Antibody replacements at a helical site on a phage tail protein

One glutamate of the phage tail protein sat at a crossroads of the modelled interface, meeting both an arginine side chain and the backbone of the starting antibody Fv. Around it lay a mostly helical site of mixed charged and nonpolar character. All structures and binding outcomes described here came from prediction, not measurement.

Target sequence: MKNLKAALLAPRAHVKAVEIFGTAVNLRRMTATELMDLEDAVEKLSEAGNGREASRLNVQIVLDCLVDDKGKPIPAGDLPTAEELMDTHDNATIIAAINLVKRHSIGTLEDAEKN

Starting Fv: VH: QVQLQESGPGLVKPSETLSLTCTVSGGFDNALLAAWGWIRQPPGKGLEWIGSIYLWGGSAYNPSLKSRVTISVDTSKNQFSLKMNSMTAADTAVYYCARFRVRLKPSPPHGLDQYVDYWGQGTLVTVSS VL: QSALTQPPSVSGAPGQRVAISCTGSSANIGAGYSVHWYQQLPRTAPKLLIYGNNKRPSGVPDRFSGSQSGTSASLVITGLQPEDEADYFCQSYESGSYAVVFGTGTKVTVL

The predicted pose of the binder on its target:
């Protein structure tokens, strides 16, 4: 290996095709840093009584996890904002999308044993 | 503020199935990574985790109870439930529903820190003939 | 499943310091899982006292502190008050069994 650092940093794509917002999309997994940062931010916002912004961050992570059919990031200009999604869709639809991303990134409480 | 309230029978006959429901006031909040579960405490004794479930349906159970326990979620009713088969006198306890906050450990290997940030008030279940 | 070991009781006079140990193993505390603490007043549900080894939720007085080292943890109460008389439970997670594990519990008596 010419460059061990580059090899260790090479992403391992775990892309899953799902349906969110009535639309077929591809999801990557969150990185460990993204998951930790999201949960830290949501915790602080919830403690401060800012539930709307906490919810917006969860919707934003759904958008951040969208990739094209080759697993490449989708440009932000080709996506709605998190606020546009929250203004358009009912709460059950928003929750379903968040759950699919979290299931793909985190799995079930016992999935680690089987994988 | 999240409030959790247990409901179900206080008396169960031996060999029968316990069925408890927990109502989440104001509904489930999916902004925080959380699991929803059950903990019991026999009178004068310690706490025993029964099991937990994510809203997306992933569950885990105490290995010593797993063969006879099922936890389920009904998001349309803002409820989650416990069924425990084959009850015996040893199952007499106060049963608590709980919200478990779930956090990824800061360092590998992969693991999920869990702690209870909200407890229900508890409901005593007595197993007696 | 495994329980975390705590002393059955500790006592102190008002104003004094008491410490409660929580002893685990390499499969739980020693594997890097945090220790959390709950206070249970008589005939009430437990409530969260300390999480993430040493963090206090809003509303918990700073006379409660937690620490962790190796396979063990400690809850310290300084300036002991009569209302601190309660049962205290530690809690962690055990990787091999995918289980939440509680300590055996400690009764704090204020003399």
């Amino acid at each position: 290996m010419k460059n061990l650092k580059a090899a260790l940093l090479a992403p391992r794509a775990h892309v899953k095709a799902v349906e969110i917002f009535g639309t077929a999309v591809n999801l990557r997994r969150m990185t460990a840093t993204e998951l930790m940062d999201l949960e830290d931010a949501v915790e602080k916002l919830s403690e401060a009584g800012n539930g709307r912004e906490a919810s917006r961050l969860n919707v934003q992570i759904v958008l951040d996890c969208l990739v094209d059919d080759k697993g490449k990031p989708i440009p932000a200009g080709d996506l709605p904002t998190a606020e546009e999604l929250m203004d358009t869709h009912d709460n059950a639809t928003i929750i379903a999308a968040i759950n699919l991303v979290k299931r793909h990134s985190i799995g079930t409480l016992e999935d680690a044993e089987k994988n | 503020q999240v409030q959790l309230q247990e409901s179900g029978p206080g008396l169960v006959k031996p060999s029968e199935t316990l069925s408890l429901t927990c109502t989440v006031s104001g509904g489930f909040d999916n902004a925080l990574l959380a699991a929803w579960g059950w903990i019991r405490q026999p009178p004068g004794k310690g706490l025993e985790w029964i099991g937990s479930i994510y809203l997306w349906g992933g569950s885990a159970y105490n290995p010593s109870l797993k063969s006879r326990v099922t936890i389920s979620v009904d998001t349309s009713k803002n409820q989650f439930s416990l069924k425990m088969n084959s009850m015996t006198a040893a199952d007499t306890a106060v049963y608590y529903c709980a919200r478990f906050r779930v956090r990824l450990k800061p360092s590998p290997p992969h693991g999920l820190d869990q702690y209870v940030d909200y407890w229900g008030q508890g409901t005593l279940v007595t197993v007696s003939s | 499943q495994s329980a975390l070991t705590q002393p059955p009781s500790v006592s102190g006079a008002p104003g004094q310091r008491v410490a409660i140990s929580c002893t685990g193993s390499s499969a739980n505390i020693g594997a890097g899982y945090s220790v959390h603490w709950y206070q249970q007043l008589p005939r009430t549900a437990p409530k969260l006292l300390i999480y993430g080894n040493n963090k206090r939720p809003s509303g918990v007085p700073d006379r409660f502190s937690g620490s962790q080292s190796g396979t063990s943890a400690s809850l310290v109460i300084t300036g002991l008050q009569p209302e601190d008389e309660a049962d205290y439970f530690c809690q962690s997670y055990e990787s091999g069994s995918y289980a939440v594990v509680f300590g055996t519990g400690t009764k704090v008596t204020v003399l």

Numbering runs sequentially along each chain. Antibody residues are marked heavy or light, and all others belong to the target. The glutamate, E39, initially formed a salt bridge with heavy R101 and a hydrogen bond with the backbone of heavy L33. Each design was compared with the parent sequence, the best found up to that point.

The first design replaced heavy L to K at position 32 and L to D at position 104, and was a poorer predicted binder. Heavy L32, in CDR-H1, had rested on V42, and heavy L104, in CDR-H3, on A32, L35 and M36. No reliable pose emerged, perhaps because charges are costly to bury against such nonpolar surfaces.

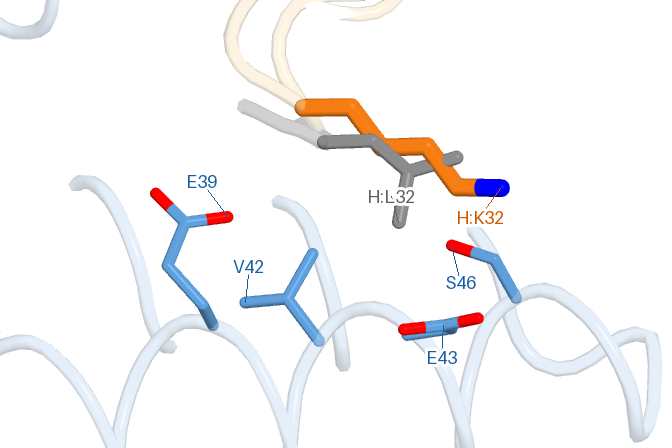
Heavy L to K at position 32 near target E39, V42 and E43, with the old side chain gray, the new one orange and target residues blue. Dashes in these pictures mark polar contacts in a single prediction; only those that persist from model to model count as bonds in the text.

Replacing heavy N to L at position 30 and S to A at position 59 was computed to be unfavorable. Heavy N30 had lain against I95, while heavy S59 in CDR-H2 only grazed L109 and E110. Both replacements removed polar groups, but without a dependable pose the cause remained unclear.

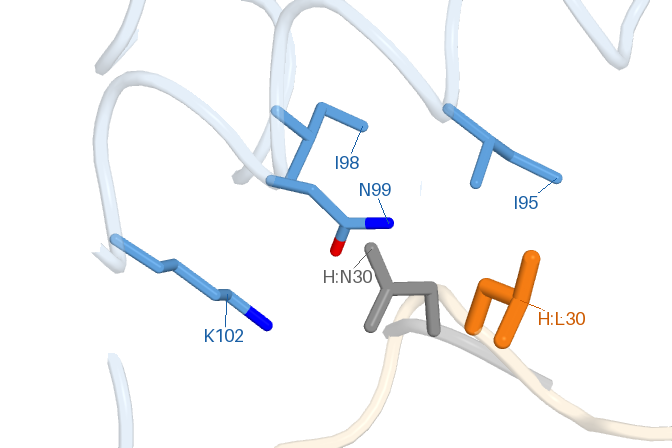
Heavy N to L at position 30, with target I95, I98, N99 and K102.

Heavy A to S at position 31, together with A to G at position 34, gave a poorer predicted binder. Heavy A31 had contacted A54 and hydrogen-bonded through its backbone to N58; heavy A34 had no lasting partner. The complex became uncertain, possibly because glycine loosened CDR-H1.

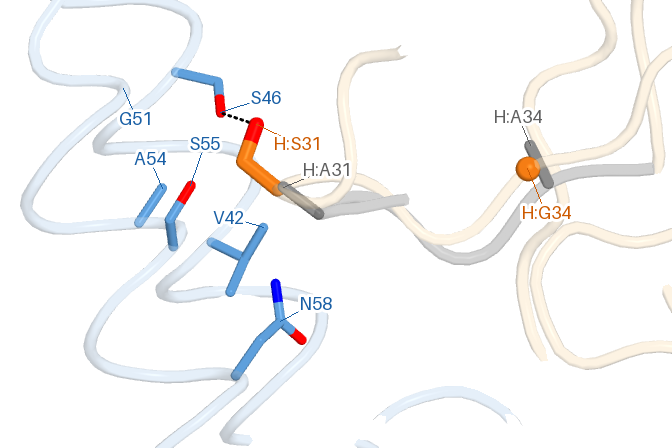
Heavy A to S at position 31 and A to G at position 34, with target V42, A54 and N58.

The next design combined heavy L to H at position 32 with light Y to N at position 98 and was computed to be unfavorable. Smaller or more polar side chains may have served less well than leucine against V42 and the CDR-L3 tyrosine against E113, although no trustworthy pose showed this.

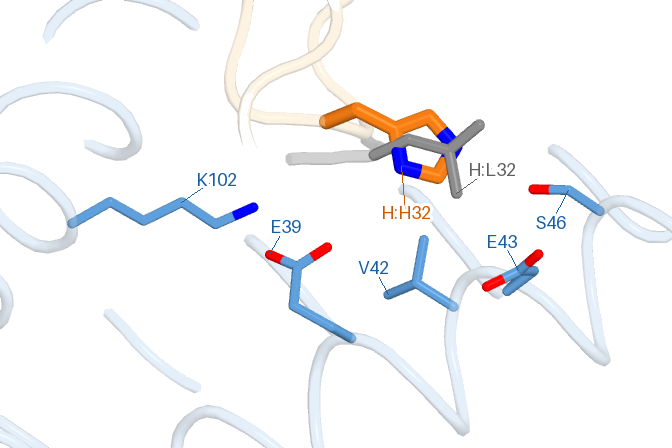
Heavy L to H at position 32, with target E39, V42 and K102.

Heavy L to P at position 32, L to I at position 33 and S to T at position 59, with light Y to I at position 98, produced a poorer predicted binder. Its placement was unresolved. Proline and branched isoleucine restrict the backbone and might have disturbed the stretch where heavy L33 met E39 and I106.

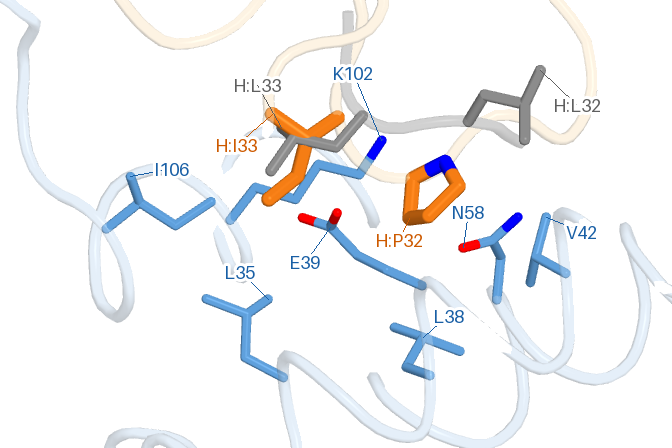
Heavy L to P at position 32 and L to I at position 33, with target E39, V42 and I106.

Another design replaced heavy A to S at position 31, V to N at position 102, K to V at position 105 and Y to A at position 115. It was computed to be unfavorable and lacked a firm pose. The three CDR-H3 residues had only brushed E39, M36 and E43, respectively, so their contacts explained little.

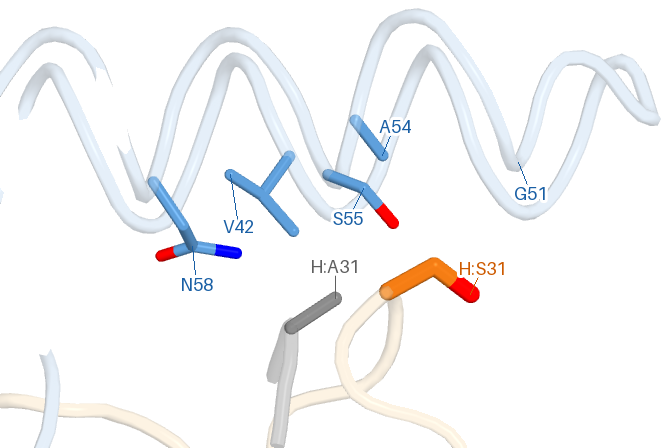
Heavy A to S at position 31, with target A54, S55 and N58.

Heavy L to F at position 32, L to Y at position 104 and Y to W at position 115, plus light Y to R at position 98, yielded a better predicted binder. Where leucine had touched V42, heavy F32 nestled among M30, L35, L38, N58, I98 and K102, with a backbone hydrogen bond to K102. Its flat ring plausibly suited this largely nonpolar pocket. Light R98 contacted E110 and formed a salt bridge with E113, a charge pairing unavailable to tyrosine. Heavy Y104 lay on I106, while heavy W115 still just skimmed E43. No replacement could be credited alone, and all four entered the parent sequence.

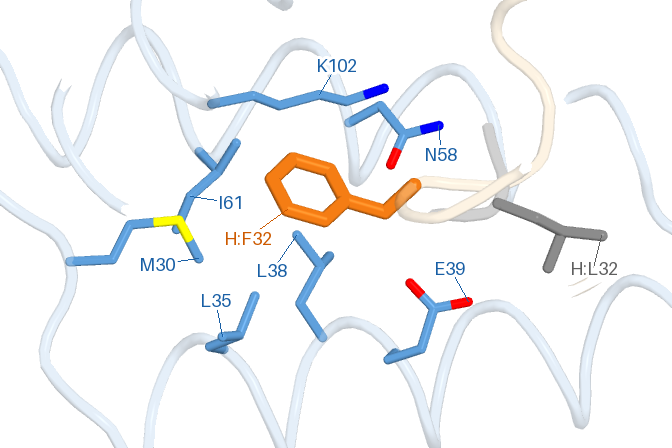
Heavy L to F at position 32, with target M30, L35, L38, I61 and K102.

Replacing heavy F to Y at position 28 and Y to W at position 54 was computed to be unfavorable. Heavy F28 had been at the fringe, near N91 and I95, and heavy Y54 had leaned on L109. Tryptophan may have been too bulky there, but the model could not place the antibody reliably.

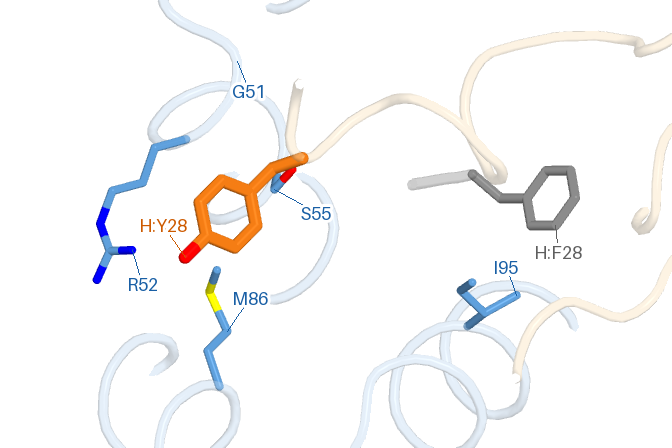
Heavy F to Y at position 28, with the variant laid onto the earlier pose near target G51, S55 and I95.

With heavy P to S at position 109 and L to F at position 112, both in CDR-H3, the Fv was a better predicted binder. Neither proline nor serine held a target contact, and heavy F112 lay against L109 as leucine had. A broader ring or a more flexible loop may have helped, though the contacts did not settle it. Both replacements were kept.

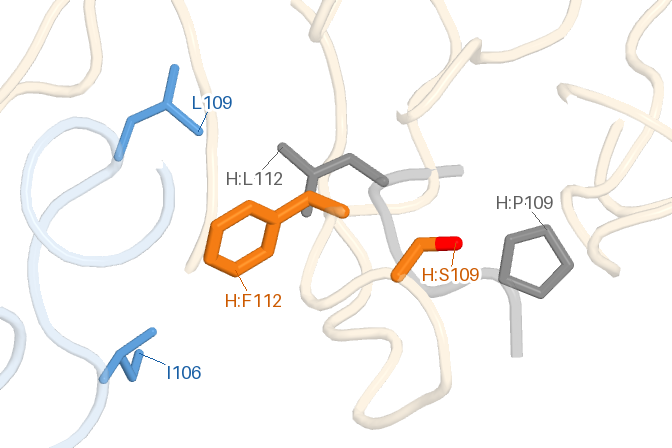
Heavy P to S at position 109 and L to F at position 112, with target I106 and L109.

Heavy F to Y at position 28, paired with F to W at position 32, was computed to be unfavorable. Heavy W32 made no persistent contact, abandoning the pocket around L35, L38 and I61, and heavy Y28 met G51 instead of I95. Backbone hydrogen bonds from heavy D29 to N58 and heavy N30 to S46 also disappeared. Despite new contacts from heavy Y104 and light Y51, the result suggested that tryptophan was too large for the pocket.

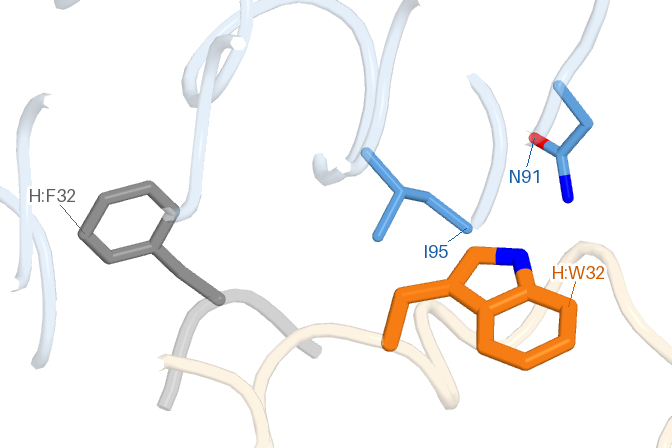
Heavy F to W at position 32, with the old binder laid onto the new pose near target N91 and I95.

A much poorer predicted binder resulted from heavy R to H at position 101 and R to Y at position 103. In the parent sequence, heavy R101 lay against E43 and heavy R103 formed salt bridges with D40 and E43. No credible pose remained, probably because two positive charges had been withdrawn from an acidic helix face.

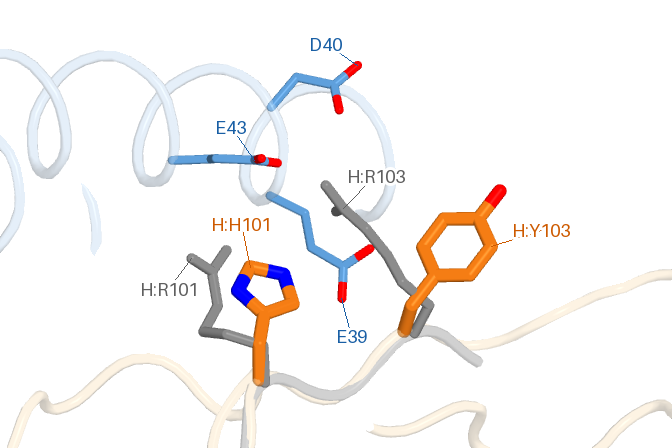
Heavy R to H at position 101 and R to Y at position 103, with the variant laid onto the earlier pose beside target E39, D40 and E43.

Heavy F to V at position 32, H to F at position 110 and F to L at position 112, with light Y to F at position 93, were together computed to be strongly unfavorable. The pose was indeterminate. Valine probably underfilled the pocket, and the ring against L109 was gone too. Heavy H110 and light Y93 had made only glancing contacts, with A112 and L109 respectively.

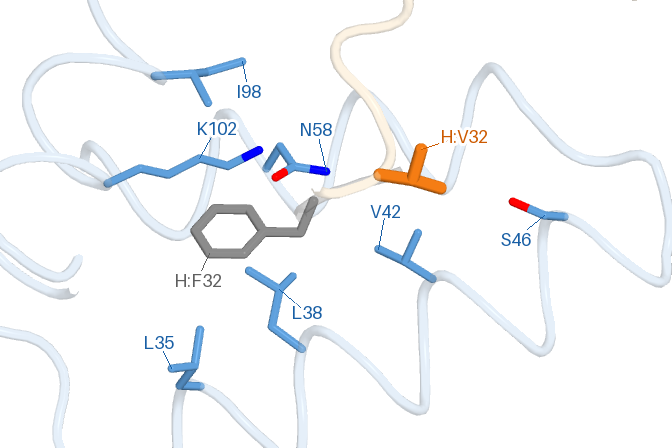
Heavy F to V at position 32, with target L35, L38, I98 and K102.

The design with heavy A to I at position 31 and Y to M at position 54 was a poorer predicted binder. Heavy I31 reached G51 and made a backbone hydrogen bond to N58, where alanine had been only loosely engaged, and heavy M54 kept the contact with L109. These contacts did not account for the decline, although flexible methionine may have fitted less snugly than tyrosine.

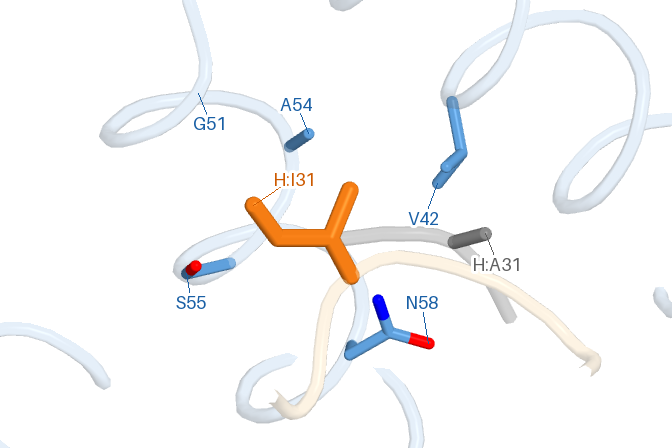
Heavy A to I at position 31, with target G51, A54 and N58.

Combining heavy S to T at position 59 with light R to Y at position 98 was computed to be unfavorable. Heavy position 59 stayed clear of the target. The restored tyrosine touched E113 but could not reproduce arginine's salt bridge, a likely cost. Heavy F32 also traded I61 for V42, and heavy N30 lost its backbone hydrogen bond to S46.

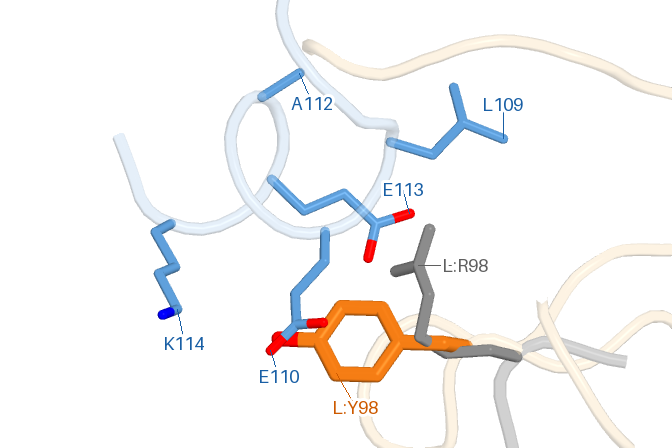
Light R to Y at position 98, with target L109, E110 and E113.

Heavy F to Y at position 28 and L to D at position 55 made a better predicted binder, and both were carried forward. Heavy L55 had hardly reached I95 and N99, whereas aspartate formed a salt bridge with K102. Heavy Y28 again met G51 instead of I95. Because that tyrosine had also appeared in two poorer designs, the new charge pair was the likelier contributor. Nearby, heavy W56 gained contact with I106, and heavy Y54 shifted from L109 to E110.

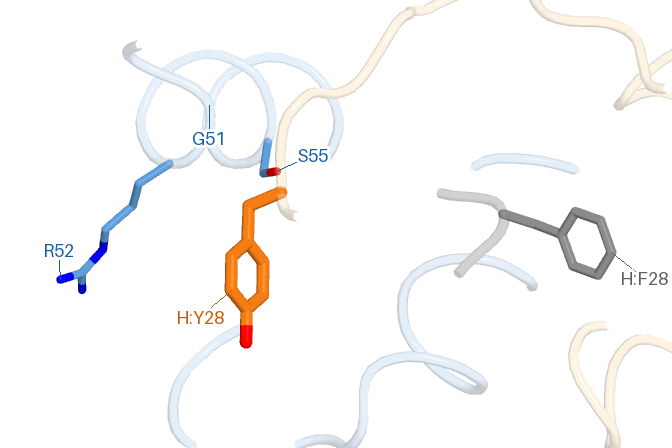
Heavy F to Y at position 28, with the old binder laid onto the new pose near target G51, R52 and S55.

Replacing heavy G to T at position 57 and D to R at position 117 was computed to be favorable, and both joined the parent sequence. Heavy D117 had had no stable partner, but arginine formed a salt bridge with E47, plausibly extending the charge pairing along the acidic helix. Heavy T57 merely grazed G107 and T108, as glycine had R103. Heavy N30 gained contacts with G51, A54 and N58, while heavy Y28 left G51 and heavy D55 no longer nestled against K102.

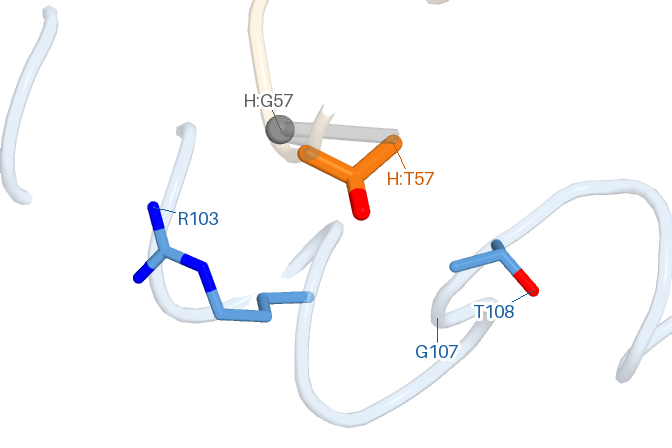
Heavy G to T at position 57, with target R103, G107 and T108.

This last design was the best overall, a far better predicted binder than the starting Fv, with a confidently modelled interface.

Final Fv: VH: QVQLQESGPGLVKPSETLSLTCTVSGGYDNAFLAAWGWIRQPPGKGLEWIGSIYDWTGSAYNPSLKSRVTISVDTSKNQFSLKMNSMTAADTAVYYCARFRVRYKPSPSHGFDQWVRYWGQGTLVTVSS VL: QSALTQPPSVSGAPGQRVAISCTGSSANIGAGYSVHWYQQLPRTAPKLLIYGNNKRPSGVPDRFSGSQSGTSASLVITGLQPEDEADYFCQSYESGSRAVVFGTGTKVTVL

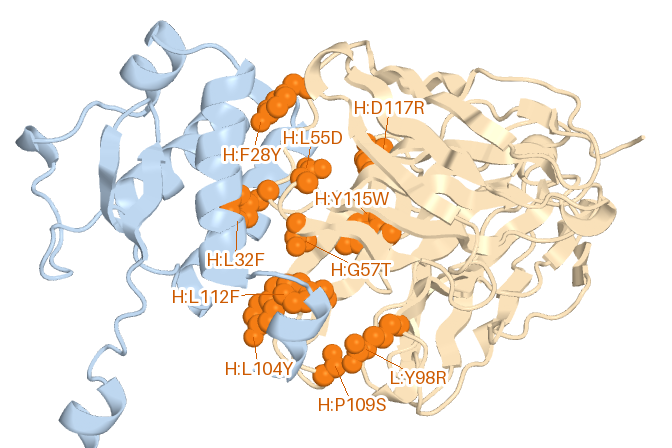
The final complex, with the target pale blue, the binder pale orange and side chains differing from the start shown as orange spheres.

Although replacements were never tested singly, the predictions favored a consistent pattern. Phenylalanine at heavy position 32 occupied the pocket of M30, L35, L38, I61, I98 and K102. Other aromatics covered nonpolar surface: heavy Y54, W56 and F112 around I106 and L109, and heavy Y104 on L35 and M36. Acidic patches were matched by arginines, with heavy R103 facing E39, D40 and E43, heavy R117 facing E47, and light R98 facing E110, though close to the like charge of K114. Heavy N30 and D55 supplied hydrogen bonds near N58 and N99.

The predictions disfavored designs that put a charged, polar, smaller or bulkier residue at heavy position 32, replaced heavy Y54, or removed arginines facing the acidic patches. They favored fitted aromatic rings on this target's nonpolar surfaces, with positive charges alongside to meet its carboxylates.